A helical minibinder against thioredoxin peroxidase

The surface covered by this binder was a patch of helices and adjoining loops on a thioredoxin peroxidase from a Sordariomyceta fungus. Every structure and every binding outcome here came from computation, and none was measured.

The target sequence: MRAPSNPVRAPCIYESPPPTQPPPTPDTQPPSQPANHPRQQIMPTLKVGDSFPDDVAFAYIPPSAEGDIKVCGIPQQYDASKEFKAKKVILVSVPGAFTPTCQASHLPSYLDNKARLRAKGVDHVVVVAFNDPYVMSAWGKANAVADDFVIFASDADAKFSKSIGWNLGERTARYAIVVDHGKVVYASRDDDPKSIDQSGAETVLGKL

The starting binder, 77 residues long: MKELREIRRMIKKAKNLEELRIVFRKILKADRMLERMYRRAVKRGGNKKEIKEVEKEMQELARLRRMFRRKMMEILQ

Structure prediction before any mutation:
């Protein structure tokens, strides 16, 4: 008898209850307190050595051999926290699909280096932006990408990027985070909108 | 590499999305072939000359992806 097919419970909420917070990092705080005061005084950031946060999900349309940009797939949840705990993943954030630096430099740096990244043990590159999953899927098709290595996903409303302070207003910032079986081993943001010096694939390859 | 030269020719001649779907599948096949060649070269002790030759072909495929994208956007206009 096959195991029963249980539907995955839908993601319930983005907004965590107000008392939930990541713990403060001791390397940047005076040792004077924390009595579980989460809301206003702590900006959760990710740095090398941190565990990747729980309950992070993106929206995506799984890749297929269908190359027609006019053919829509069906959005599904990509459970990033679960996937990143089990794998070595590069999370790559761009401010917008099809935009100049993202299209000309940032995404190509990863596409040009797929084999080198695989040889370093990377299981996936997950590319996110604030765009909806249909735009992200079309962006993958426009670049002739339909493998299971480079995944195009939506950080809807920049929810994850905002939760780590790496948004640009309503958009996601330009950054890369390497997560190795749940542990952050690289995390950096590019503050210059035309730069991929911190988040491009060549720099990330040097940190693997 | 013969496969990549054929893909280049097909992109230049493509007139519609149906022809690009054929190119799309050929790009996927070439991508898988090159990744297997790369993994084998690394596994055989990392022969740097062999690895550089495969990387040269991977760079050409990356250029072909950019040509494919430009052609697709042109056809969709």
């Amino acid at each position: 008898m096959r195991a029963p097919s249980n539907p995955v419970r839908a993601p319930c909420i983005y907004e965590s209850p107000p008392p939930t917070q990541p713990p403060p990092t001791p390397d940047t705080q005076p040792p004077s307190q924390p009595a579980n005061h989460p809301r206003q005084q702590i900006m959760p950031t990710l740095k090398v050595g941190d565990s990747f946060p729980d309950d992070v999900a993106f929206a995506y349309i799984p890749p297929s051999a269908e190359g027609d940009i006019k053919v829509c797939g069906i959005p599904q949840q990509y459970d990033a926290s679960k996937e990143f705990k089990a794998k070595k993943v590069i999370l790559v954030s761009v401010p917008g699909a099809f935009t100049p630096t993202c299209q000309a430099s940032h995404l190509p740096s990863y596409l040009d280096n797929k084999a080198r990244l695989r040889a370093k043990g990377v299981d996936h590159v997950v590319v996110v932006a604030f765009n909806d999953p249909y735009v992200m899927s079309a962006w993958g098709k426009a670049n002739a990408v339909a493998d299971d290595f480079v995944i195009f996903a939506s950080d809807a409303d920049a929810k994850f990027s905002k939760s780590i302070g790496w948004n640009l207003g309503e958009r996601t910032a330009r950054y890369a985070i390497v997560v190795d079986h749940g542990k952050v081993v690289y995390a950096s943001r590019d503050d210059d909108p035309k730069s991929i010096d911190q988040s491009g694939a060549e720099t990330v390859l040097g940190k693997l | 590499m013969k496969e990549l030269r054929e893909i280049r020719r097909m992109i230049k001649k493509a007139k519609n999305l149906e022809e690009l779907r054929i190119v799309f599948r050929k790009i996927l096949k070439a991508d898988r072939m090159l990744e297997r060649m790369y993994r084998r070269a690394v596994k055989r002790g990392g022969n740097k000359k062999e690895i550089k030759e495969v990387e040269k072909e991977m760079q050409e495929l990356a250029r072909l992806r950019r040509m494919f994208r430009r052609k697709m956007m042109e056809i969709l206009q």

The starting design could not be placed on the target with confidence. Each step made one or more replacements in the parent sequence, meaning the best design up to that point.

Step 1. In the F24Y variant, predicted recognition of the target was about equal to that of the parent sequence. This added a hydroxyl to an aromatic ring in binder helix 2. Neither version docked convincingly, and F24 stayed.

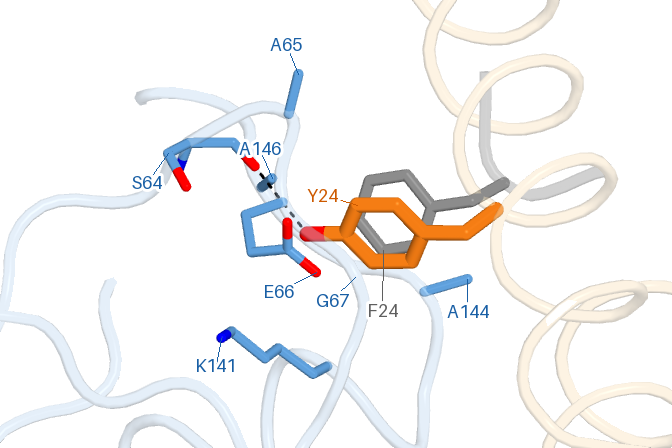
F24Y near target G67, K141 and A144, with the old side chain gray, the new one orange and target residues blue, as in all the close-ups. Throughout, dashed lines are the polar contacts of just the one model drawn; the description keeps to bonds found in a majority of the models.

Step 2. Swapped into the parent sequence, R69P did not appreciably alter predicted binding. Proline removed a positive charge from helix 3 and tends to distort helices, but there was no dependable interface on which to read either effect. It was not kept.

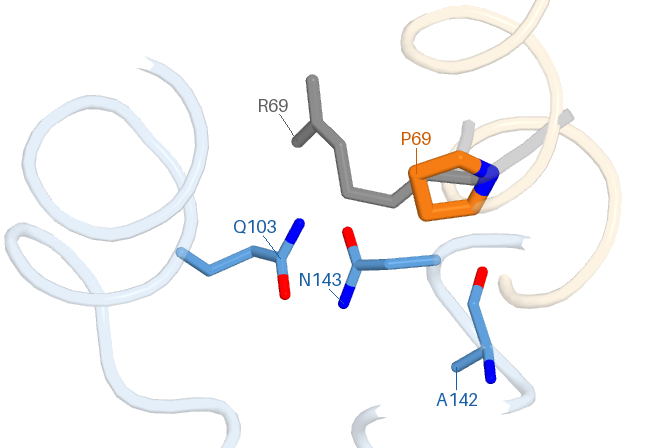
R69P near target Q103, A142 and N143, with the old binder laid onto the new pose.

Step 3. Computed affinity after D31A, E35V and A62L stood below that of the parent sequence. Helix 2 lost two acidic groups and helix 3 gained a leucine. The placement remained uncertain, so contacts offered no explanation, and the set was dropped.

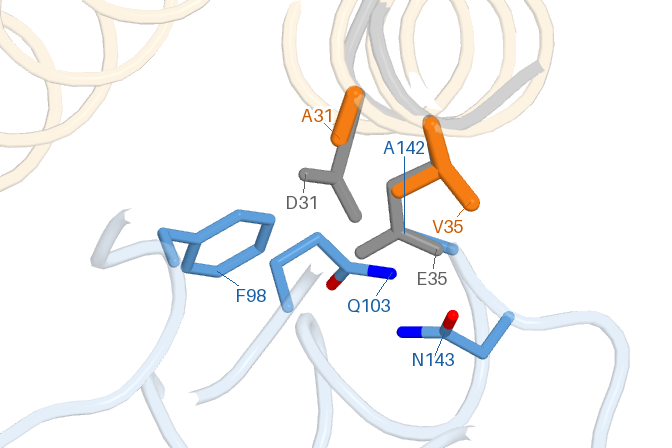
E35V and D31A near target F98, Q103, A142 and N143, with the old binder laid onto the new pose.

Step 4. Swapping in F68Q left the binder a weaker predicted partner for the target. A polar amide took the place of a hydrophobic ring in helix 3, again without a reliable pose. F68 was retained.

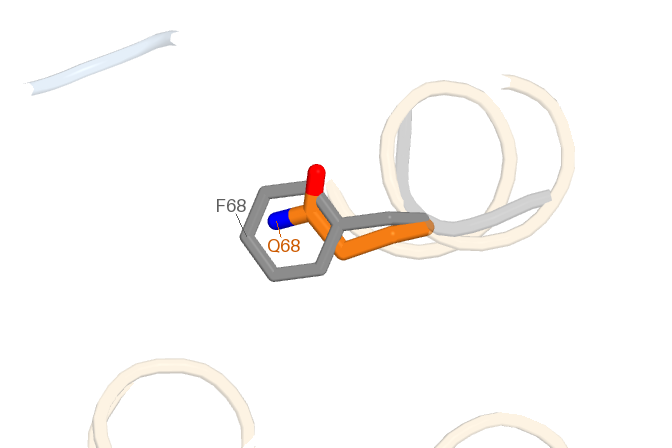
F68Q, with the old binder laid onto the new pose and no target residue close enough to draw.

Step 5. Carrying L17I, R66F and R69K, the binder was predicted to bind worse than the parent sequence. The changes in helix 2 at position 17 and helix 3 at position 69 were conservative, while position 66 traded a charge for a ring. With docking unresolved, none could be singled out, and all were discarded.

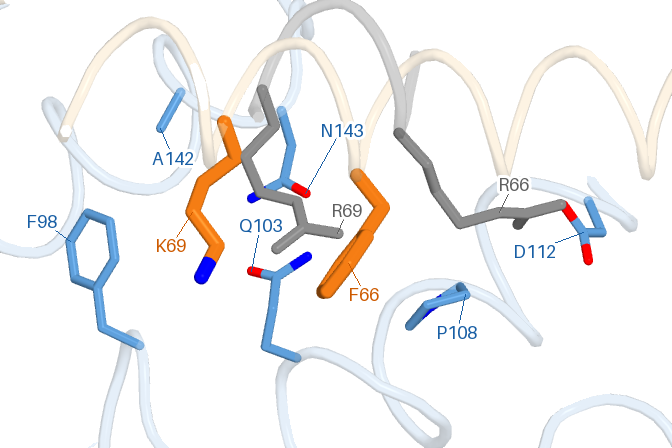
R69K and R66F near target F98, Q103, P108 and D112.

Step 6. Modelled binding strength for the Y38R variant seemed lower than for the parent sequence. An aromatic residue in helix 2 became long and positively charged. No trustworthy contacts accounted for the decline, and Y38 remained.

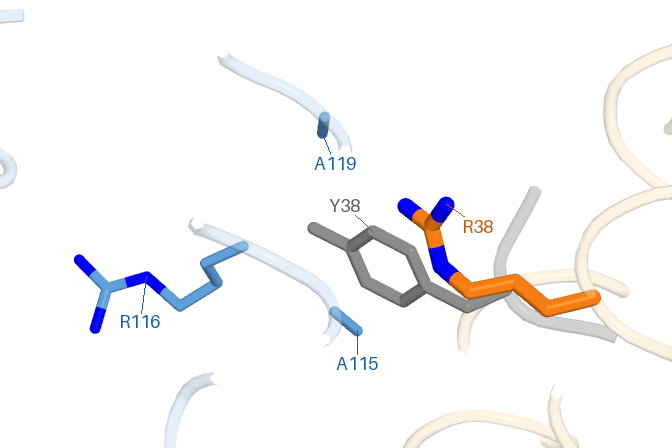
Y38R near target A115, R116 and A119.

Step 7. In the F68W variant, predicted recognition was poorer than in the parent sequence. A larger ring at this helix 3 position still gave no settled pose, and phenylalanine stayed.

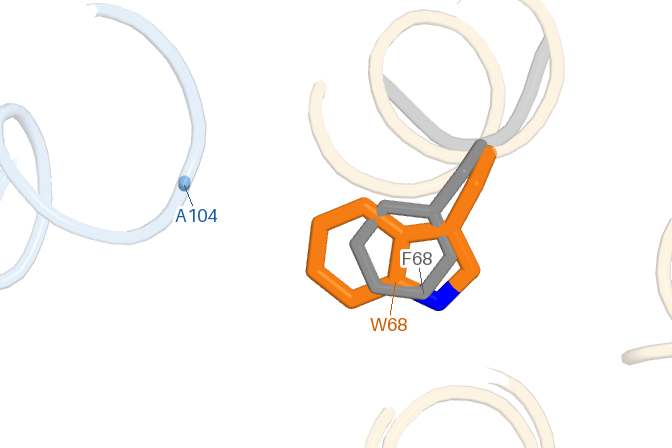
F68W near target A104, with the old binder laid onto the new pose.

Step 8. Introduced together, Y38K, A62R and M72Y impaired predicted binding. They added a positive charge to each of helices 2 and 3 and put a ring in place of a flexible methionine. The binder's position was still too doubtful to suggest a cause, and the three were set aside.

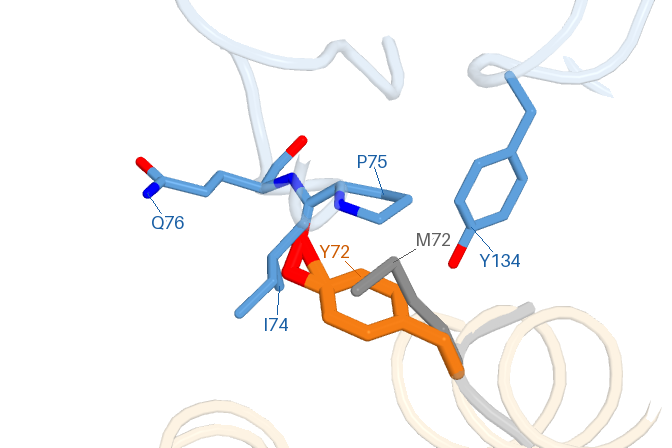
M72Y near target I74, P75, Q76 and Y134, with the old binder laid onto the new pose.

Step 9. Expected affinity after L17A, I27D and R65W stood below that of the parent sequence. Two hydrophobic residues in helix 2 became small or acidic, and helix 3 gained a bulky ring. No credible interface emerged, and the parent sequence carried on unchanged.

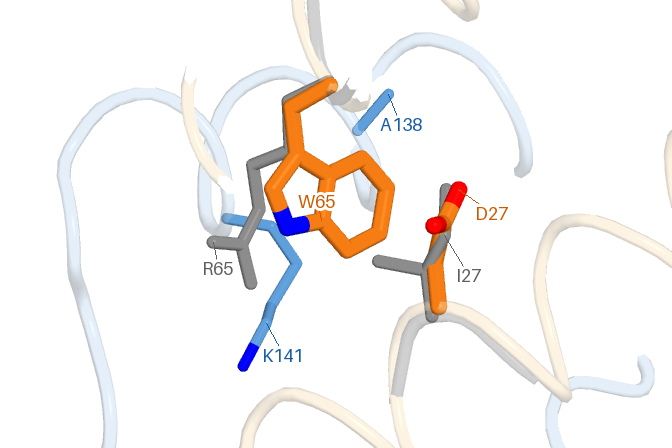
R65W and I27D near target A138 and K141, with the old binder laid onto the new pose.

Step 10. Swapping in L28I, Y38L and R69I weakened predicted binding. All three positions now held branched aliphatic side chains, but the docking remained ambiguous and their separate effects unknown. None was adopted.

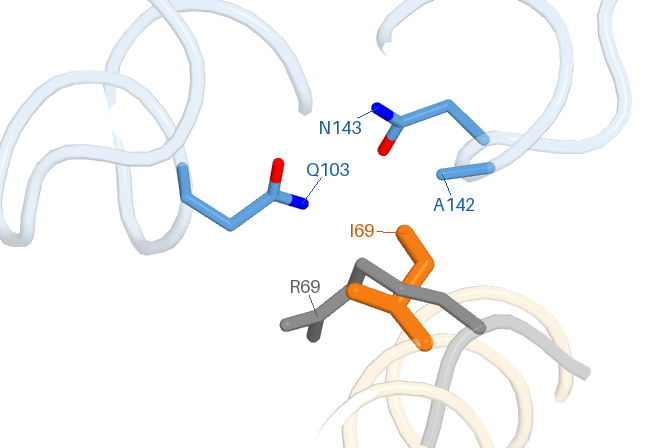
R69I near target Q103, A142 and N143.

Step 11. Carrying R69F, the binder was predicted to bind far better than the parent sequence. Where the arginine version had no reliable placement, the new ring on helix 3 rested against target F98, Q103 and A142 in a confident pose. A flat, nonpolar side chain probably suited this spot between an aromatic ring and a small alanine. Proline had not achieved this, nor had lysine or isoleucine, although those two came with other replacements. R69F entered the parent sequence.

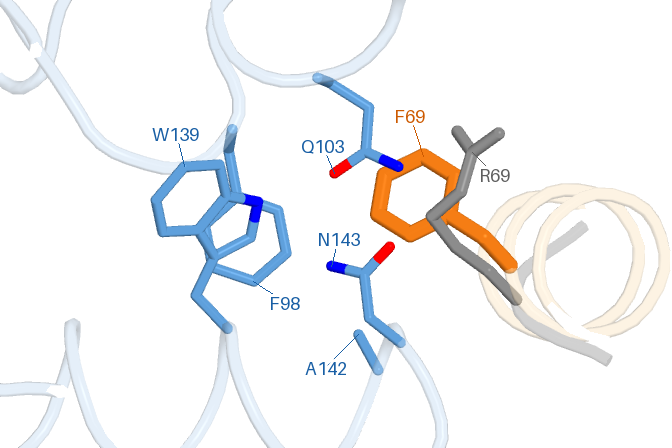
R69F with target F98, Q103, W139, A142 and N143.

Step 12. Computed binding strength for the R39L variant seemed far higher than for the parent sequence. Binder R39, in helix 2, had sat close to the like charge of target R118, whereas leucine packed against R118 and A119. This plausibly exchanged repulsion for nonpolar contact, since an arginine's hydrocarbon stem can serve as a packing surface. Binder E55 also gained packing and a salt bridge with target R116. R39L was carried forward.

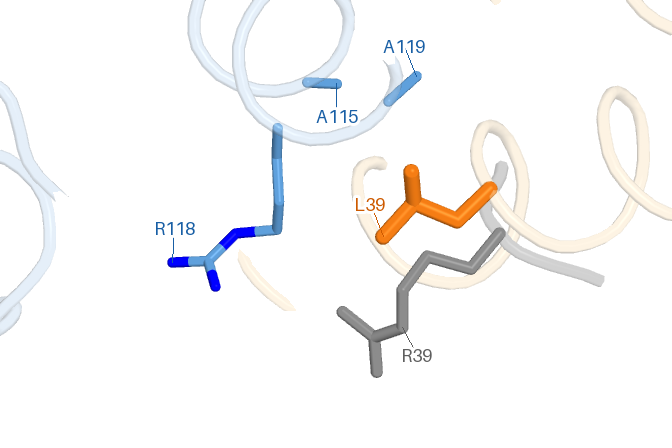
R39L with target A115, R118 and A119.

Step 13. In the variant with R25Y, L28V and F68Y, predicted recognition was improved over the parent sequence. In helix 2, R25 had only grazed target A65, and Y25 made no lasting contact. The smaller V28 kept target A146 but let go of V145. In helix 3, Y68 lay against target A142 and A144, as F68 had.

Elsewhere, binder E35 gained packing with target A115, and binder R65 with target N143. The helices may have seated a little differently, but no single replacement could take the credit. All three were kept.

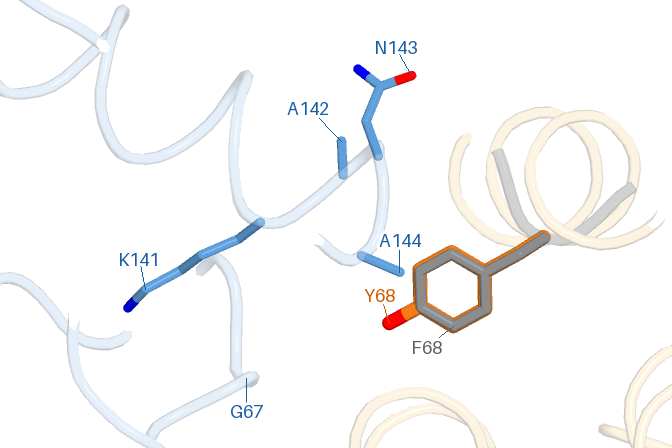
F68Y with target G67, K141, A142, N143 and A144.

Step 14. Swapped into the parent sequence, L17E, F24Y and A62G left predicted binding about where it was. E17 preserved the leucine's packing against target K70 and added a salt bridge to it, but also came near the like charge of target D68. Y24 held the phenylalanine's contacts with target G67, K141, A144 and A146 while losing V145. G62 scarcely reached target D112, against which alanine had packed.

Binder R21 switched its salt bridge from target E66 to D68, binder Y25 hydrogen-bonded to the backbone of target G67, and binder L76 lost target I69. Gains and losses may have cancelled, and the set was not kept.

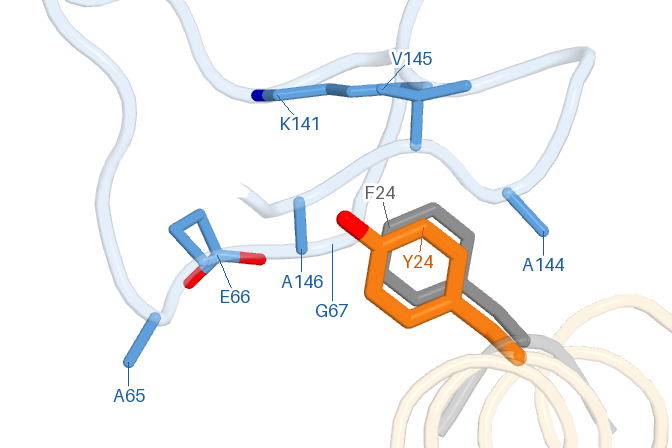
F24Y with target G67, K141, A144, V145 and A146.

Step 15. Predicted affinity after A62G alone stood roughly level with that of the parent sequence. Removing the methyl group from helix 3 again reduced packing against target D112 to a glancing touch, suggesting that this contact contributed little. A62 stayed.

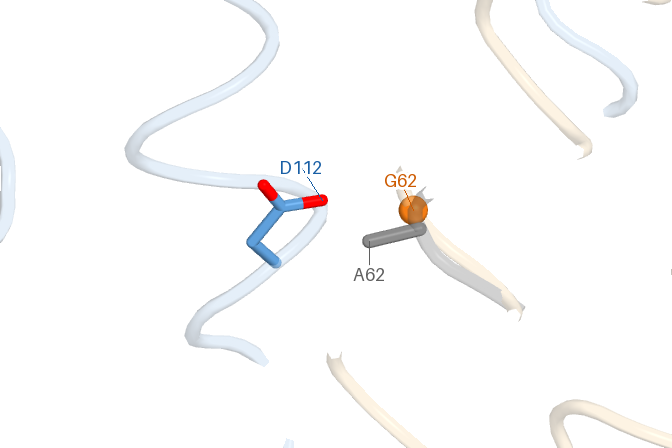
A62G beside target D112.

Step 16. Swapping in Y68W left the binder a much weaker predicted partner for the target. Tryptophan kept the tyrosine's contacts with target A142 and A144 and also reached K141 and N143. Binder R21 gained packing on target G67, and binder Y25 a hydrogen bond to its backbone.

However, binder L17 lost target K70, binder M73 lost target F98, and binder L76 lost target I69. The larger ring may have levered the binder away from these partners, a reading compatible with tryptophan's poor showing in step 7. Y68 was retained.

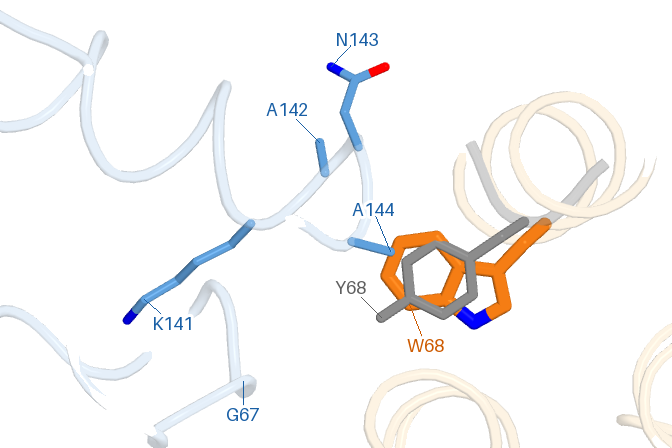
Y68W with target G67, K141, A142, N143 and A144.

The best design overall came from step 13 and carried R25Y, L28V, R39L, F68Y and R69F. It had a confidently modelled interface and was predicted to bind far better than the start.

Its sequence: MKELREIRRMIKKAKNLEELRIVFYKIVKADRMLERMYLRAVKRGGNKKEIKEVEKEMQELARLRRMYFRKMMEILQ

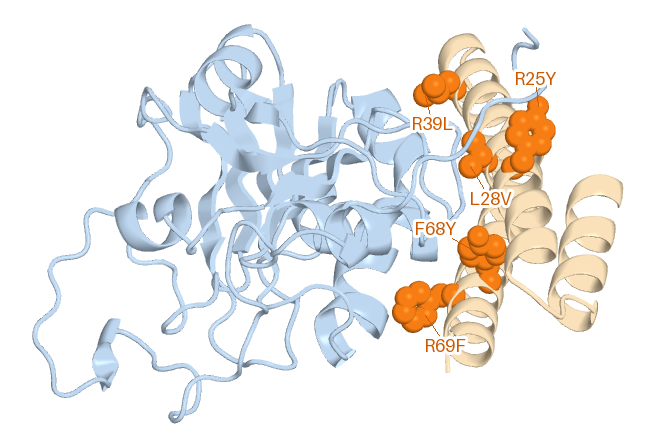
The whole final complex, with the target pale blue, the binder pale orange and the side chains that differ from the start as orange spheres.

So what did this target want? The predictions most clearly favored two binder residues: a phenylalanine at position 69 against target F98, Q103 and A142, and a nonpolar leucine at position 39 against target R118 and A119. They also favored a single aromatic ring at position 68, phenylalanine or tyrosine, over target A142 and A144.

Around these, binder F24, I27 and V28 covered the target loop from A144 to A146, binder Y38 lay on target A115 and R116, and binder M72, M73 and L76 extended the nonpolar contact to target I69 and F98. Binder D31, E35 and E55 paired with target K114, R118 and R116, while binder R21 and R66 paired with target E66 and D112. These supporting contacts were modelled, but their individual worth was not established. Position 62 accepted either alanine or glycine.

The predictions argued against a positive charge at binder position 39 beside target R118, against tryptophan at position 68 and, less certainly, against glutamine there or arginine at position 38. They also gave no reward for extra local contacts that came at the expense of packing elsewhere.